Biochemist: What is the target, and how does the starting minibinder sit against it?

Target, a DUF4262 domain-containing protein from the Bacteroidota/Chlorobiota group: MSLGSGKHIVKEIEGVRCTILESGITEDRMKFLKSIMEHNGYTVKFTKEAKKSEDLPDTFMIGVTDIVFNPVIAVYERQLRTHDNKILTAPYWKQQTDESKGWYWKFNPQ

Starting binder: DYYKPRVIVKISERKENGKTIIEVALVIIEGERIREFAFEFPESEKEKAKKLAEKLSKKIAKGYGGNIANAKEIFFEVIEKEEDIIEYYYSNQ

The two are predicted to dock like this:
Amino acid sequence: MSLGSGKHIVKEIEGVRCTILESGITEDRMKFLKSIMEHNGYTVKFTKEAKKSEDLPDTFMIGVTDIVFNPVIAVYERQLRTHDNKILTAPYWKQQTDESKGWYWKFNPQ
Amino acid sequence: DYYKPRVIVKISERKENGKTIIEVALVIIEGERIREFAFEFPESEKEKAKKLAEKLSKKIAKGYGGNIANAKEIFFEVIEKEEDIIEYYYSNQ
Repeated sequence: MSLGSGKHIVKEIEGVRCTILESGITEDRMKFLKSIMEHNGYTVKFTKEAKKSEDLPDTFMIGVTDIVFNPVIAVYERQLRTHDNKILTAPYWKQQTDESKGWYWKFNPQ
Repeated sequence: DYYKPRVIVKISERKENGKTIIEVALVIIEGERIREFAFEFPESEKEKAKKLAEKLSKKIAKGYGGNIANAKEIFFEVIEKEEDIIEYYYSNQ
């Protein structure tokens, strides 16, 4: 999964405008994102998506109420923390690892 | 697009504690603001770093579209497929 490909999509979930983090995802993926974003102080909304057929697996759409949120910026400018308060990295966000060892890139703002 | 940011991929080297370190950096210039994101490579991977810098320059020029988040994502996705580089960094912190 990518971090968002630079697209910024705003949709209403339960009547609240949200920046959409991901759609078409499993319940487990949705719960992971919900847990991390809530840990980082965001208000999360999610919904189960309509299916074309009852025999398809459930999918979800999840967002945050911060309508200017961008996951590429948040991750690579070190704005997010894991539950054990390490810098959240892209492999961790993508669930390619269950442990963040901290940042592995230099970031020099001016 | 009068106010489009400038985005540059550069490669450089430096000595640190007797070791030569190769650096591939994404430099983003937005008027007076300069932001730099970099990966480090051991000297033994210098040719790999050069090839990656060329690949990154081409991919970012093609796909960047004036959006700095796109440039960042391209830069990091290409580099992050090089798991050895990430592990090298952690081993030398």

Structural biologist: The binder's third strand pairs with the target backbone at Lys106 and Asn108. Its second helix lies against target Val72 and Tyr76, and the following loop reaches target Trp103 and Tyr104. All structures and binding effects here are predictions and may be mistaken.

Biochemist: What does Phe37→Asn do in the binder's third strand?

Structural biologist: The phenylalanine rests against target Glu77 and Phe107. With asparagine the design scores far below the start, and no reliable binding mode emerges. A small polar amide probably cannot replace that broad nonpolar face.

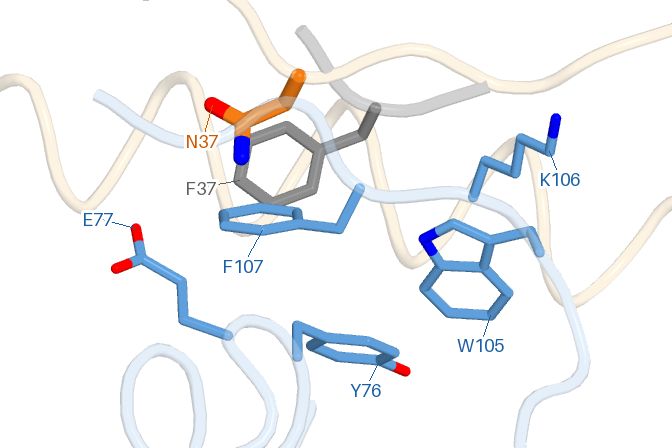
Phe37→Asn near target Glu77 and Phe107, with the old side chain gray, the new one orange and target residues blue. Each close-up shows one of several predicted models, with close polar atoms joined by dashes; the description keeps to bonds found in a majority of the models.

Biochemist: And Phe37→Met, at the same spot?

Structural biologist: It too scores far below the start, with no dependable placement. Hydrophobicity alone seems insufficient, so the ring's flat shape may matter.

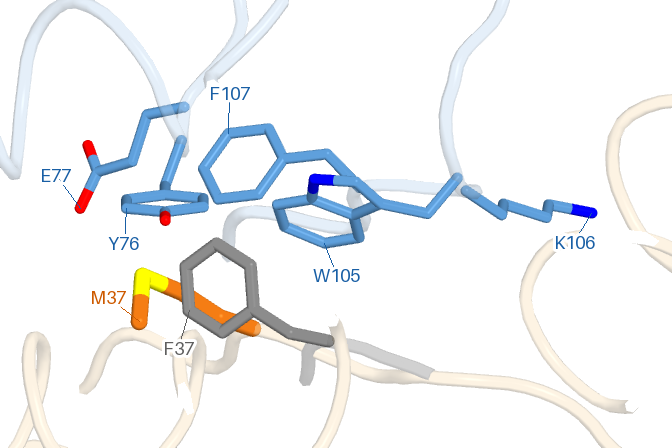
Phe37→Met near target Tyr76, Glu77 and Phe107.

Biochemist: What about Glu73→Ser in the second helix?

Structural biologist: Glu73 hydrogen-bonds to the target backbone at Leu3 and Ser5 and touches target Val72. This scores above the start and becomes the working design. Serine bonds to target Gly4's backbone instead, and its shorter side chain may accommodate the target's N-terminal segment more easily.

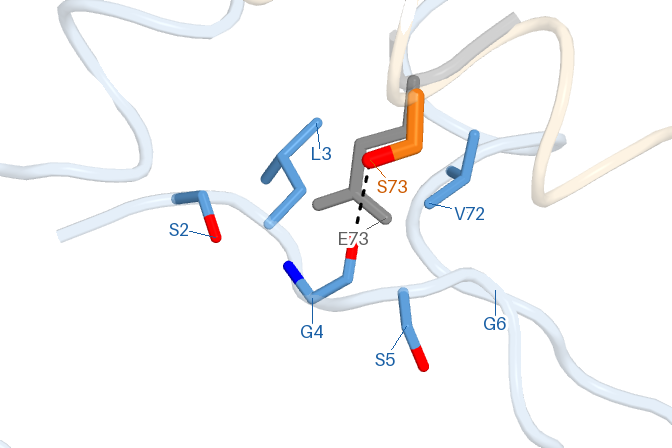
Glu73→Ser beside target Leu3, Gly4, Ser5 and Val72.

Biochemist: How does Glu77→Tyr fare, one turn along the binder helix?

Structural biologist: That glutamate only grazes target Ser2, yet the variant scores far below the working design. Its placement is uncertain, and so slight an original contact does not explain the drop.

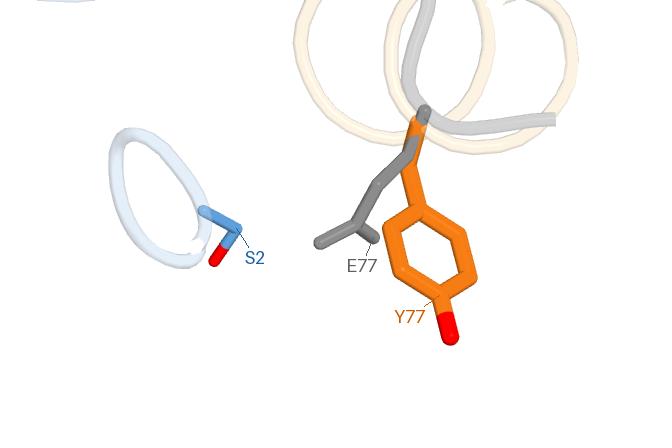
Glu77→Tyr near target Ser2, with the variant overlaid on the earlier pose.

Biochemist: What happens with Lys72→Leu in that helix?

Structural biologist: Lys72 touches target Val72 and forms a salt bridge with target Glu77. Leucine scores above the working design and is carried forward. It meets target Val72 and Ile73, while binder Gln93 gains a hydrogen bond to target Trp103's backbone. Covering that hydrophobic patch plausibly outweighs the lost salt bridge.

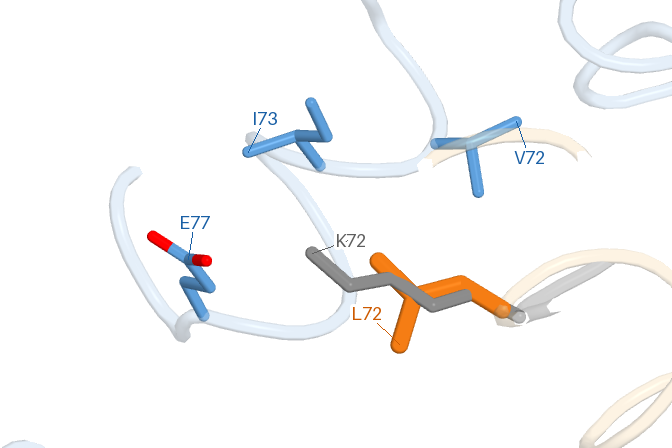
Lys72→Leu beside target Val72, Ile73 and Glu77.

Biochemist: And Arg33→Leu in the third strand?

Structural biologist: Arg33 has no lasting contact with the target. The design scores level with the working design and is set aside. Leucine makes no lasting contact either, which likely explains the indifference.

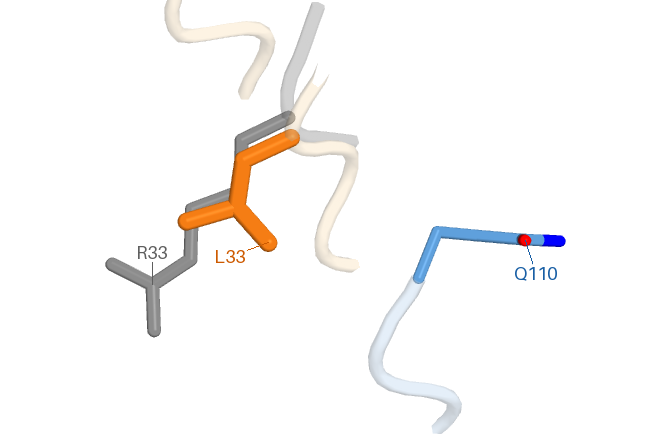
Arg33→Leu with target Gln110.

Biochemist: What does Arg14→Glu do in the first strand?

Structural biologist: Arg14 puts a positive charge near target Lys106. Reversing it leaves the score about even, so arginine stays. Glutamate finds no steady partner, and the repulsion it removes is probably minor.

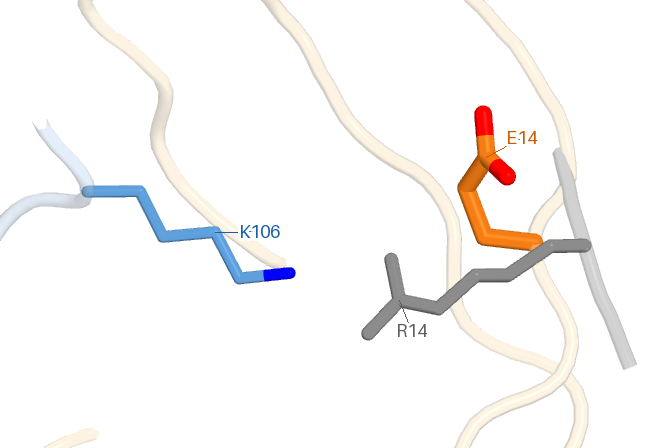
Arg14→Glu near target Lys106.

Biochemist: What about Glu80→Lys in the second helix?

Structural biologist: Glu80 nestles against target Tyr76 and Tyr104, hydrogen-bonds to both, and forms a salt bridge with target Lys94. Lysine scores below the working design. It merely brushes target Gln96, and although binder Glu77 now pairs with target Lys94, losing the tyrosine bonds probably costs more.

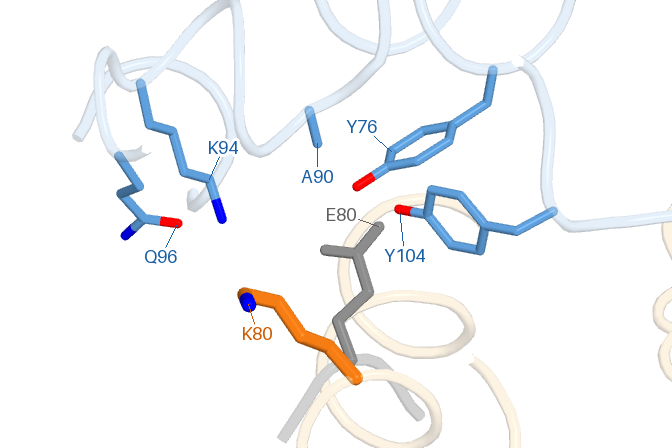
Glu80→Lys among target Tyr76, Lys94, Gln96 and Tyr104.

Biochemist: And Tyr89→Asp in the binder's last loop?

Structural biologist: Tyr89 lies against target Trp103 and Tyr104. The substitution scores above the working design and is kept. Aspartate has no steady contact, but binder Ile85 takes up target Tyr104, while binder Ile86 shifts to target Pro91 and Gln96. Binder Glu23 loses its salt bridge to target Lys106. Removing the ring may let the loop settle more comfortably.

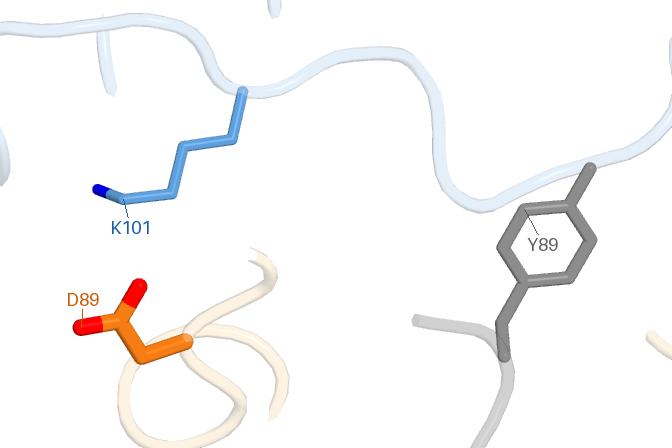
Tyr89→Asp with target Lys101, the old binder overlaid on the new pose.

Biochemist: What does Glu80→Ala do?

Structural biologist: Glu80 still bonds to target Tyr76 and Tyr104. With alanine, the score falls far below the working design's. Alanine holds neither tyrosine, and binder Ile86 loses target Pro91 and Gln96, suggesting that the glutamate also steadies the neighboring loop.

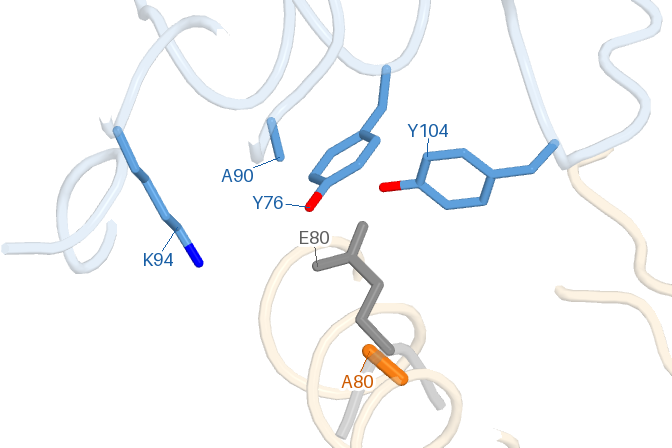
Glu80→Ala near target Tyr76, Lys94 and Tyr104.

Biochemist: How about Phe39→Leu in the third strand?

Structural biologist: Phe39 sits against target Tyr104 and Trp105. Leucine scores far below the working design. It reaches the same residues, but other contacts change, including the loss of binder Asn67's hydrogen bond to target Gly6. A smaller, branched side chain may fit these aromatic neighbors less snugly.

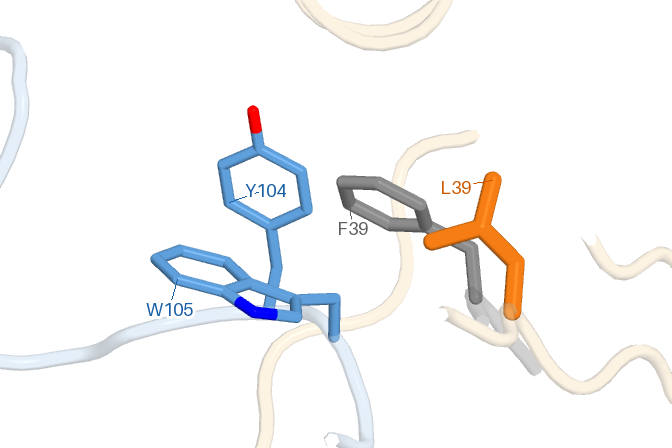
Phe39→Leu against target Tyr104 and Trp105.

Biochemist: And Phe76→Met in the second helix?

Structural biologist: The binder's Phe76 contacts target Tyr76 and Trp105. Methionine scores about the same and is not adopted. It keeps both partners, so flexible hydrophobic bulk apparently suffices here.

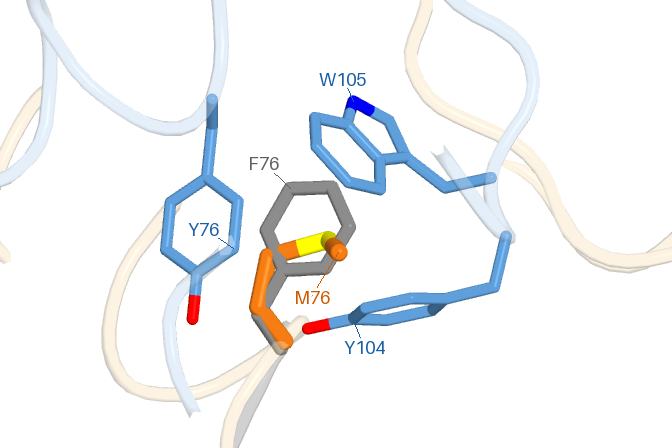
Phe76→Met against target Tyr76 and Trp105.

Biochemist: What happens with Glu80→Gln?

Structural biologist: This replaces the carboxylate bonded to target Tyr76 and Tyr104 with an amide, and it scores below the working design. Glutamine bonds to both tyrosines and to target Lys94, though binder Ile85 loses target Tyr104. Taken with lysine and alanine, this suggests that the negative charge matters, perhaps by strengthening the hydrogen bonds.

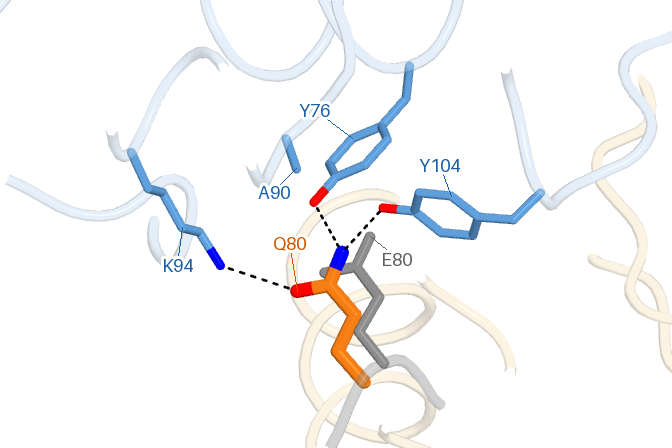
Glu80→Gln among target Tyr76, Lys94 and Tyr104.

Biochemist: And Asp89→Thr in the loop?

Structural biologist: Asp89 has no steady target partner. Threonine scores on a par with it, so aspartate remains. Threonine touches target Trp103 and Tyr104, and the loop's contacts largely revert to those seen with tyrosine. The earlier gain may therefore owe more to shedding bulk than to any particular new contact.

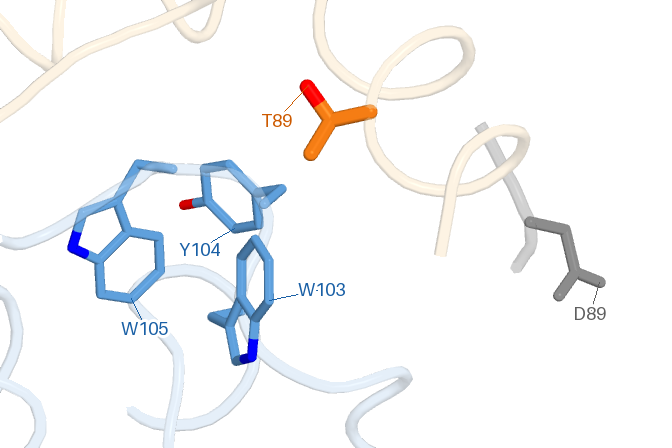
Asp89→Thr near target Trp103 and Tyr104, the old binder overlaid on the new pose.

Biochemist: What does Phe37→Val do?

Structural biologist: In the working design, Phe37 touches target Tyr76, Glu77 and Phe107. Valine scores far below it. This side chain reaches target Trp105 and Phe107, while binder Leu72 loses target Val72 and binder Glu80 loses target Tyr76. The ring seems to support the helix's contacts as well as making its own.

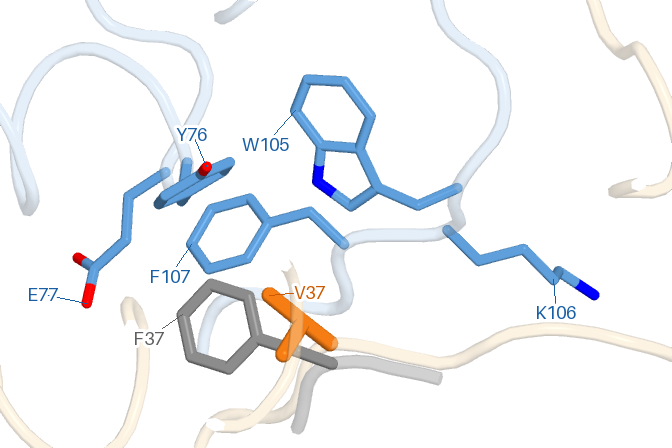
Phe37→Val among target Tyr76, Glu77, Trp105 and Phe107.

Biochemist: And Ala38→Trp, next along the strand?

Structural biologist: Ala38 pairs with target Lys106 through the backbone. Tryptophan scores roughly level and is not kept. It preserves the pairing and lies across target Lys106, Phe107 and Asn108, but binder Glu40 loses its salt bridge to target Lys106, so the effects may cancel.

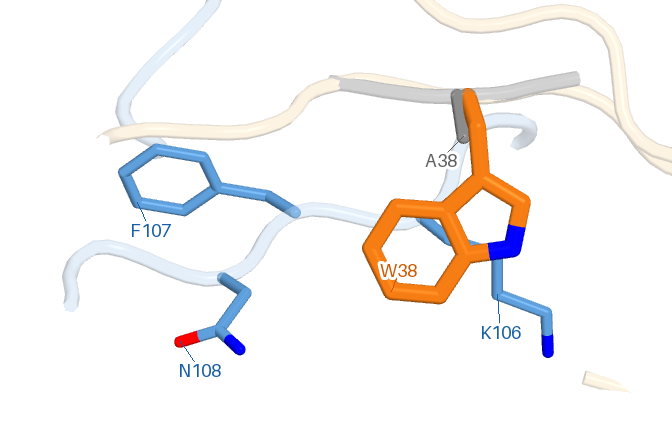
Ala38→Trp beside target Lys106, Phe107 and Asn108.

Biochemist: Which design comes out best overall?

Structural biologist: The one carrying Glu73→Ser/Lys72→Leu/Tyr89→Asp scores far above the start, with a confidently predicted interface.

Final binder: DYYKPRVIVKISERKENGKTIIEVALVIIEGERIREFAFEFPESEKEKAKKLAEKLSKKIAKGYGGNIANALSIFFEVIEKEEDIIEYDYSNQ

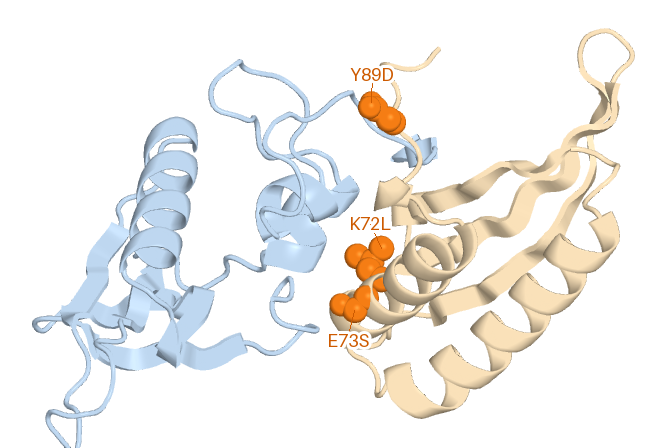
The final complex, with the target pale blue, the binder pale orange and the substituted side chains as orange spheres.

Biochemist: So what does this target want from a binder?

Structural biologist: The predictions favor a strand whose backbone pairs with target Lys106, Asn108 and Gln110, carrying phenylalanines at binder positions 37 and 39 against the target's aromatic residues. On the binder helix, they favor glutamate at 80 for target Tyr76 and Tyr104, leucine at 72 for target Val72 and Ile73, a small serine at 73, and phenylalanine or methionine at 76. Binder position 89 does better with compact aspartate or threonine than with tyrosine, while positions 14, 33 and 38 tolerate the substitutions tried without benefit.

For predicted binding, avoid giving up the ring at binder position 37 or 39, neutralizing or reversing the charge at 80, or placing tyrosine at 77.